Editing an antibody Fv against a Candidatus Jettenia cupin protein

The target is a cupin type-2 domain-containing protein from Candidatus Jettenia, possibly a single domain of it: MGKINVKEQIEFSKEKYVSKILFDSDKARVVLFCLEKGQEVPLHTVKPQVIMLVISGKGSFTVGDKIYKVKPDSVAICESMEAHGMKADEQMVVLASIVPRP

The starting Fv, numbered sequentially along each chain, was: VH: QVQLQESGPGLVKPSETLSLTCTVSGGSISDSFLLWGWIRQPPGKGLEWIGSILSGGITNYNPSLKSRVTISVDTSKNQFSLKMNSMTAADTAVYYCARSKQEFDDDGEPVVSMDFAYWGQGTLVTVSS VL: QSALTQPPSVSGAPGQRVAISCTGSSAIFGPNSETHWYQQLPRTAPKLLIYGNNKRPSGVPDRFSGSQSGTSASLVITGLQPEDEADYFCQSFDSSIFYRVFGTGTKVTVL

Predicted complex (target, then binder):
């Protein structure tokens, strides 16, 4: 399981965002989020830290009480139990690393 | 420079719908990445968030009021509006419109924060039979 | 559901220091949390007084200061002036409801 080509894993749905678990272990989870324009991942909290990287597209990330514009290579770091979510302004692909697993 | 002005009826009958409009001058409602909000204050009491709309149309409502609130934007008139259904005497309050403070990240991109720096003068809405 | 609690009132003589607490749960005062403060003079709209825990907008005197630690935030007024007599509200984001909340409000009386 040494390498994953993210572009080969991209998949969209017109009904709602698509999420795929690319890697899952007792220490970390890596998830790929694929959003069409206007789709969003609602605000939620999780116990581990979450690192979100924009692979392609544009949109916004909510982290805590702030909303940031994001573009390719934008990275956001969400602390334990910090509210977070995302919305696509254009078709957007986001890689999320959840570390450490509880 | 940005100025906000509420307009609408000062008296609403119970069970009717309140409709208020906020007219924006000295700036554009279409300005990117700002929150435009409605807040109310019953006479002699504290402040309560009603809801907000982010530039681009995303609404966010106080969960306790969500079932009866709609916020919308009319970009051609540079206005945003509040509709609140099923008004009762408990809804008697001064209603304010407001805009978030414009903030920027280290890259100079706009950031939305929950701090509101521009407020209208407020308009009293009384719910009375 | 969590709330932000403030003392109902505080008072001080001109020139004195007063402090207003704003307390809440860890769902409000978690990592990277920010508290904002508003001043409301009688019969006027609220005015942003402190943002981002401790920053002052242009035109706010440096005798107003804010801080945040643990499960609370604090607004301090030094050199109290008669014109500081007003209601003061804190505001933060509550992650348990995913929404912003105002504190209960504090009336400052200048003796």
């Amino acid at each position: 399981m040494g390498k994953i080509n993210v572009k080969e894993q991209i998949e969209f749905s017109k009904e709602k965002y698509v999420s795929k678990i690319l890697f899952d272990s007792d220490k970390a989870r890596v998830v790929l989020f694929c959003l069409e324009k206007g789709q969003e991942v609602p605000l939620h909290t999780v116990k581990p830290q979450v690192i979100m990287l924009v692979i392609s597209g544009k949109g916004s990330f909510t982290v805590g009480d702030k909303i940031y514009k994001v573009k390719p290579d934008s990275v956001a770091i969400c602390e334990s139990m910090e509210a977070h979510g995302m919305k696509a302004d254009e078709q957007m692909v986001v890689l999320a690393s959840i570390v450490p697993r509880p | 420079q940005v100025q906000l002005q509420e307009s609408g009826p000062g008296l609403v009958k119970p069970s009717e719908t309140l409709s208020l409009t906020c007219t924006v001058s000295g700036g554009s409602i279409s300005d990117s990445f700002l929150l435009w909000g409605w807040i109310r204050q019953p006479p002699g009491k504290g402040l309560e968030w009603i809801g907000s709309i982010l530039s681009g149309g995303i609404t966010n409502y106080n969960p306790s009021l969500k079932s009866r609130v709609t916020i919308s934007v009319d970009t051609s008139k540079n206005q945003f509006s509040l509709k609140m259904n099923s008004m009762t005497a408990a809804d008697t309050a001064v209603y304010y419109c407001a805009r978030s403070k414009q903030e920027f990240d280290d890259d100079g991109e706009p950031v939305v924060s929950m701090d509101f720096a521009y407020w209208g003068q407020g308009t009293l809405v009384t719910v009375s039979s | 559901q969590s709330a932000l609690t403030q003392p109902p009132s505080v008072s001080g003589a001109p020139g004195q220091r007063v402090a207003i607490s704003c307390t809440g749960s860890s769902a409000i005062f978690g990592p990277n949390s920010e508290t904002h403060w508003y001043q409301q003079l009688p019969r006027t709209a609220p005015k942003l007084l402190i943002y981002g825990n401790n920053k002052r907008p242009s035109g706010v005197p440096d005798r107003f200061s804010g801080s945040q630690s643990g499960t609370s935030a604090s607004l301090v007024i030094t050199g109290l002036q008669p014109e500081d007599e007003a209601d003061y509200f804190c505001q933060s984001f509550d992650s348990s409801i995913f929404y912003r909340v105002f504190g209960t409000g504090t009336k400052v009386t200048v003796l």

Nothing here was measured experimentally; all structures and binding effects are computational predictions.

With heavy I58L/light F98L applied to the starting design, predicted binding stayed about flat. Heavy I58 had rested against target K87, whereas leucine only grazed K87 and E40. Light F98 had covered target L43, H44, T45 and A83, and the smaller leucine kept L43 and H44. Apparently the ring was not essential there. The start remained the template, meaning the best design so far and the basis for the next variant.

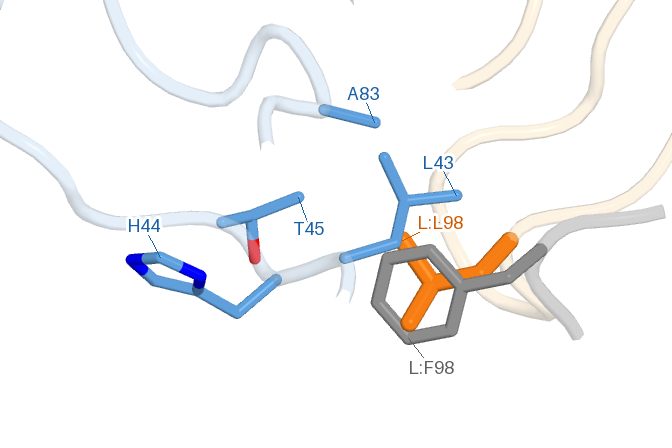
Light F98L beside target L43, H44, T45 and A83, with the old side chain gray, the new one orange and target residues blue. Throughout, dashed lines are the polar contacts of just the one model drawn; some don't hold up in repeat predictions, and the text doesn't count them.

Summary for heavy F33A/P110V: a large predicted setback. Heavy F33 had lain across target S60, I67, Y68 and K69, and alanine made no lasting contact. Heavy P110 had leaned on K69, while valine only brushed I67 and K69. Losing the ring's broad surface probably hurt, though removing proline could also have loosened CDR-H3.

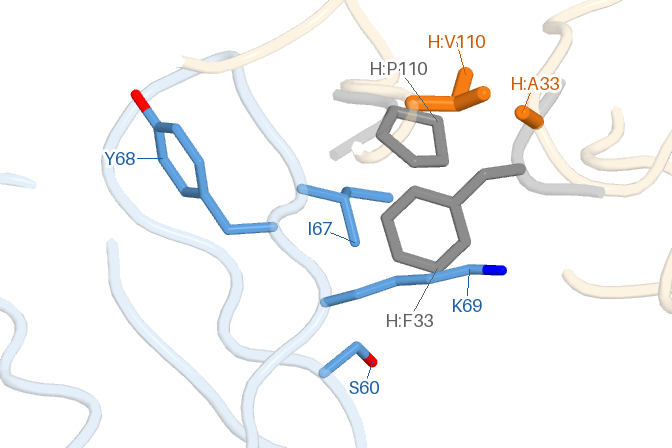
Heavy F33A/P110V with target S60, I67, Y68 and K69.

The predicted affinity of heavy F33L/light F93L, set against the template, came out far behind. Heavy F33 had covered target S60 and I67 through K69, and light F93 had covered G64, D65 and A83. The variant could not be placed reliably, so its contacts are unknown. Both sites stayed hydrophobic, which suggests that at least one needed the size or flatness of a ring.

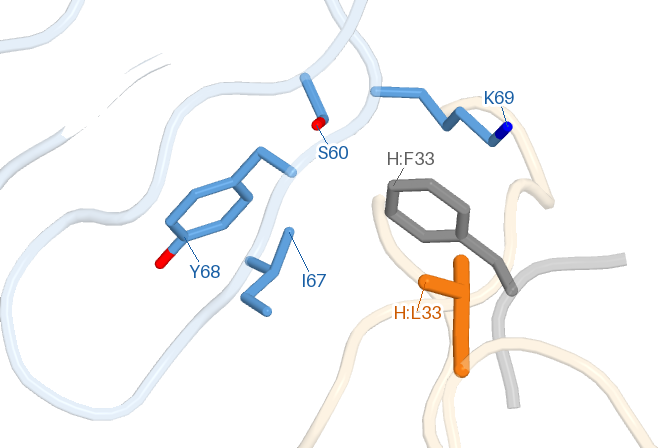
Heavy F33L with target S60, I67, Y68 and K69.

Relative to the template, light S95N/F98L was predicted to favor complex formation. Light S95 had hardly reached target M81 and A83. The longer asparagine settled against E82 and hydrogen-bonded to the A83 backbone, a natural use for its amide. Light L98 held L43 and A83, while heavy F33 lost touch with S60. Since F98L had appeared in a neutral pair, asparagine was the likelier source of the gain, though it was never tested alone. This variant became the template.

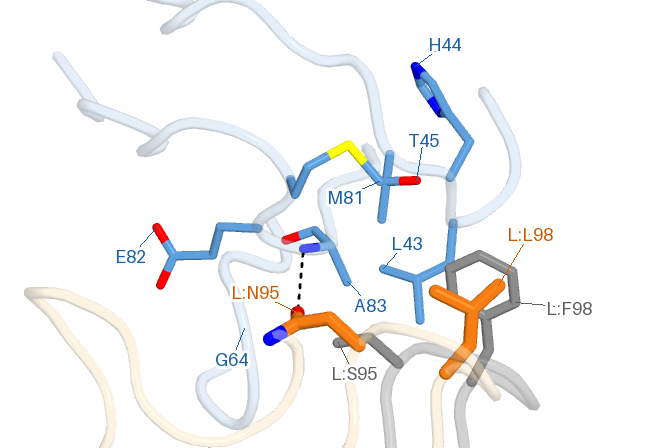
Light S95N/F98L with target L43, H44, T45, G64, M81, E82 and A83.

When light N32K/N95V was applied, predicted binding fell sharply. Light N32 had hydrogen-bonded to target E82. Lysine formed a salt bridge with E82, lay against E79 and bonded to the I77 backbone, all of which looked attractive. Valine, however, cannot hydrogen-bond through its side chain, and it gave up the hold of light N95 on E82 and A83. Elsewhere, light F93 lost target G64 and heavy M114 gained I67. Perhaps an exposed salt bridge could not repay the lost backbone bond.

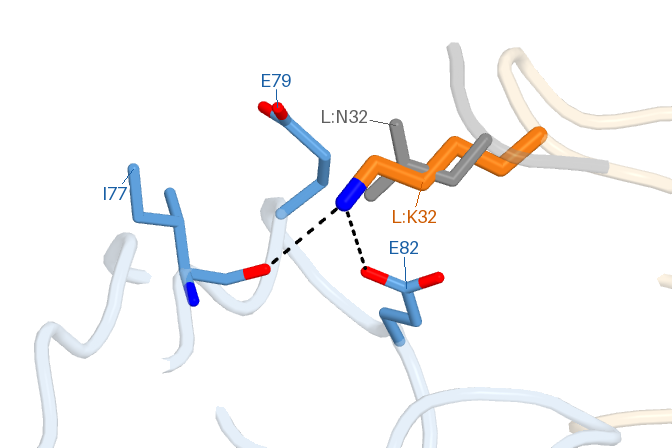
Light N32K with target I77, E79 and E82.

Summary for light P31R/F93R: a major setback in the prediction. Light P31 had sat against target E79, and light F93 against G64, D65 and A83. Arginine might seem suited to those acidic neighbors, but no trustworthy bound arrangement emerged. Replacing a rigid proline and a flat ring with long, flexible chains may have spoiled the fit.

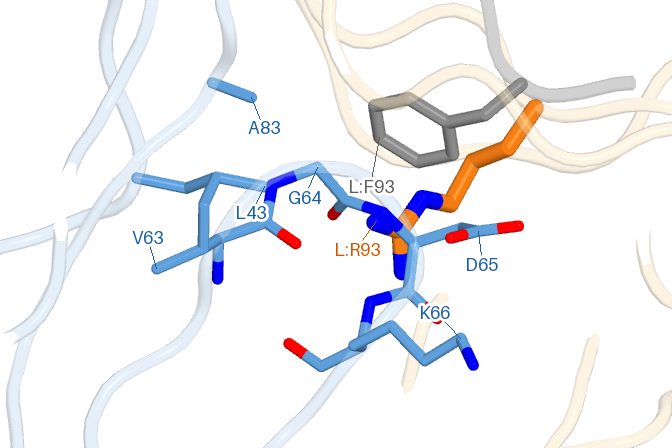
Light F93R, laid onto the earlier design's pose, with target L43, V63, G64, D65, K66 and A83.

The modelled affinity of heavy V112I/light F93R came out well below the template's. Heavy I112 kept valine's packing and backbone-to-backbone hydrogen bond with target I67. Light R93 swapped the ring's packing for a salt bridge with D65 and a bond to the G64 backbone. Heavy M114 picked up target I67 and light E34 picked up D65, but light N95 lost both E82 and A83. With so little altered at heavy 112, arginine was the stronger suspect, possibly because it unsettled its own loop.

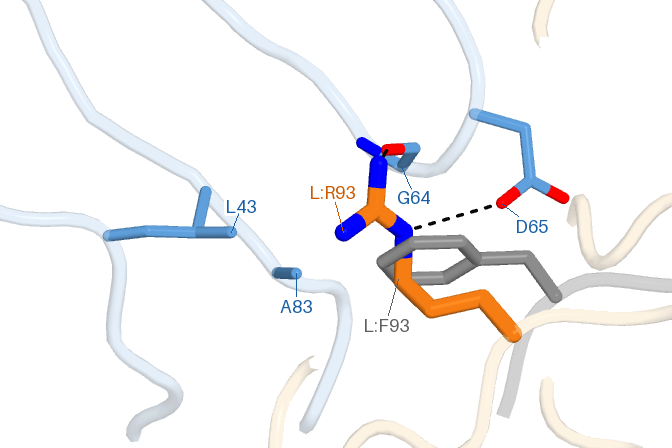
Light F93R with target L43, G64, D65 and A83.

Compared with the template, light E34V/L98I was expected to strongly disfavor the complex. Light E34 had formed a salt bridge with target K66 while sitting near the like-charged D65. Valine removed both the attraction and the repulsion, barely reaching D65. Light I98 met target L43 and A83 just as leucine had. The contacts therefore suggested that the bridge was worth more than the repulsion cost, although isoleucine's different branching could also have mattered.

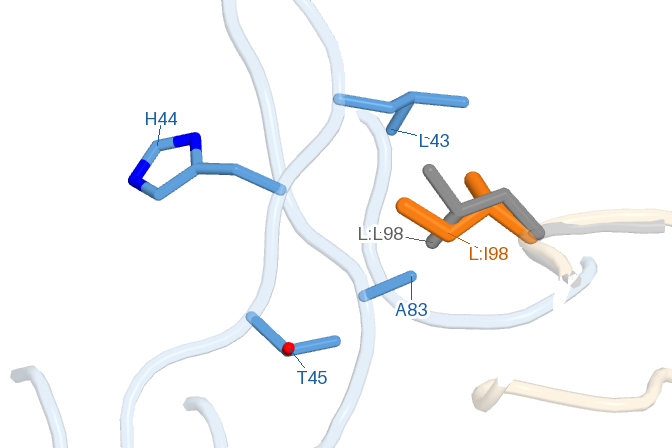
Light L98I with target L43, H44, T45 and A83.

With heavy P110L/light L98M, computed binding went down steeply. Heavy P110 only skimmed target K69 in this template, and leucine skimmed I67 and K69. Light M98 kept L43 and traded A83 for H44 and T45. These modest shifts did not explain the drop. Both variants lacking the proline fared badly, hinting that it shaped CDR-H3, but each carried another edit.

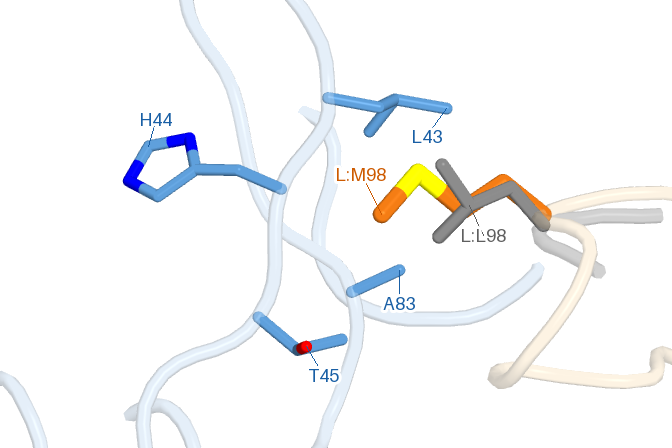
Light L98M with target L43, H44, T45 and A83.

Summary for heavy F33I/S113L: a severe predicted setback. In the template, heavy F33 lay on target I67, Y68 and K69, and heavy S113 on K66. The variant's placement was too uncertain to read new contacts. Alanine, leucine and isoleucine at heavy 33 had now all accompanied large losses, consistent with a need for the ring, though leucine beside the charged K66 may have contributed.

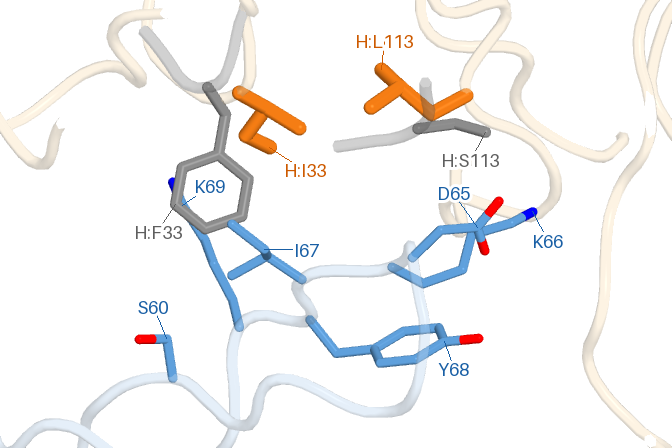
Heavy F33I/S113L, laid onto the earlier design's pose, with target S60, D65, K66, I67, Y68 and K69.

The predicted affinity of heavy V112I/S113W came out behind the template's. Heavy I112 preserved the backbone pairing with target I67, and tryptophan lay against K66 as serine had. Heavy F33 even regained S60, while heavy M114 added packing on I67 and a backbone bond with D65. These gains did not account for the decline. One possibility is that tryptophan was too bulky for this stretch of loop.

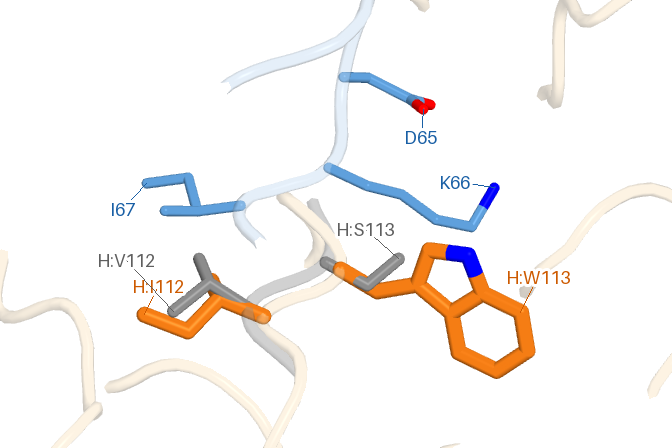
Heavy V112I/S113W with target D65, K66 and I67.

Relative to the template, heavy I58T/A117D seemed to favor complex formation in the model. Heavy I58 had simply packed against target K87, whereas threonine hydrogen-bonded to it. A hydroxyl plausibly suits a lysine's charged tip better than a hydrocarbon does. Heavy 117 had no persistent target contact as either alanine or aspartate, but an indirect effect on CDR-H3 was possible, so the credit could not be divided. Both edits entered the template.

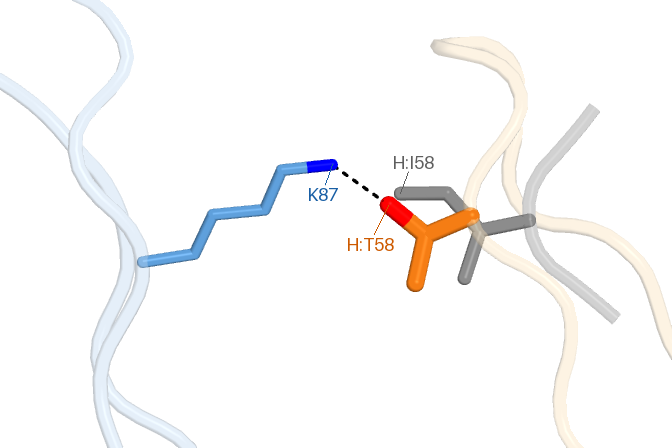
Heavy I58T with target K87.

When heavy G57E/light I97L was applied, predicted binding went down. Neither original residue had steadily touched the target. Heavy E57 only grazed target K87, with no salt bridge, and light L97 stayed clear. Heavy L54 gained target I67, but heavy S113 lost the hydrogen bond it made to K66 in this template, and light L98 lost H44 and A83. The harm may have come indirectly, through altered loop shapes.

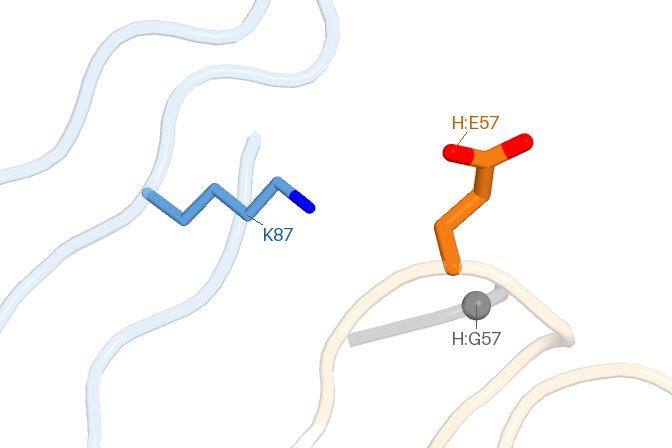
Heavy G57E with target K87.

Summary for heavy V112I/S113T: a neutral change in predicted binding. Heavy I112 again held target I67 as valine had. Threonine packed against K66 in place of serine's hydrogen bond, and heavy E103 lost its salt bridge to that lysine. The contacts did not show why these losses cost so little. The result did suggest that V112I was tolerable, pointing toward light F93R and heavy S113W in the earlier declines. The template was kept.

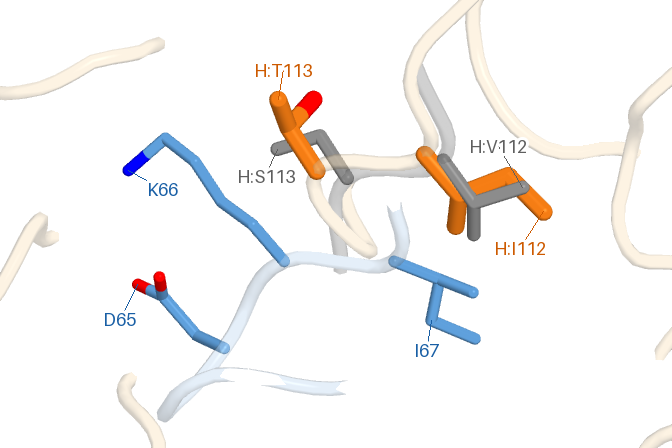
Heavy V112I/S113T with target D65, K66 and I67.

The best design overall carried heavy I58T/A117D and light S95N/F98L, and was predicted to bind better than the start, with a confidently modelled interface: VH: QVQLQESGPGLVKPSETLSLTCTVSGGSISDSFLLWGWIRQPPGKGLEWIGSILSGGTTNYNPSLKSRVTISVDTSKNQFSLKMNSMTAADTAVYYCARSKQEFDDDGEPVVSMDFDYWGQGTLVTVSS VL: QSALTQPPSVSGAPGQRVAISCTGSSAIFGPNSETHWYQQLPRTAPKLLIYGNNKRPSGVPDRFSGSQSGTSASLVITGLQPEDEADYFCQSFDNSILYRVFGTGTKVTVL

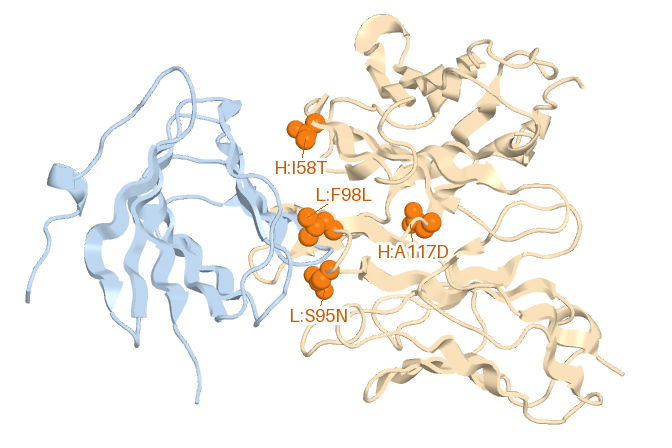
The whole final complex, with the target pale blue, the binder pale orange and side chains that differ from the start as orange spheres.

Bearing in mind that every edit came in a pair, the predictions favored an interface built along target G64 through K69. That meant phenylalanine at heavy 33 over I67, Y68 and K69, and at light 93 over G64, D65 and A83. It also meant proline at heavy 110, and valine or isoleucine at heavy 112, whose backbone paired with I67. Target K66 was best met by glutamate at light 34 and heavy 103, with a small hydroxyl residue at heavy 113.

Around that core, the predictions favored short polar side chains: asparagine at light 32 for target E82, asparagine at light 95 for the A83 backbone, and threonine at heavy 58 for K87, accompanied by aspartate at heavy 117. Leucine or phenylalanine suited light 98 against target L43. They argued against shrinking the rings at heavy 33 and light 93, replacing the interface prolines, or adding bulk at heavy 113. Long charged residues also fared poorly beside opposite charges on the target, even when a new salt bridge formed.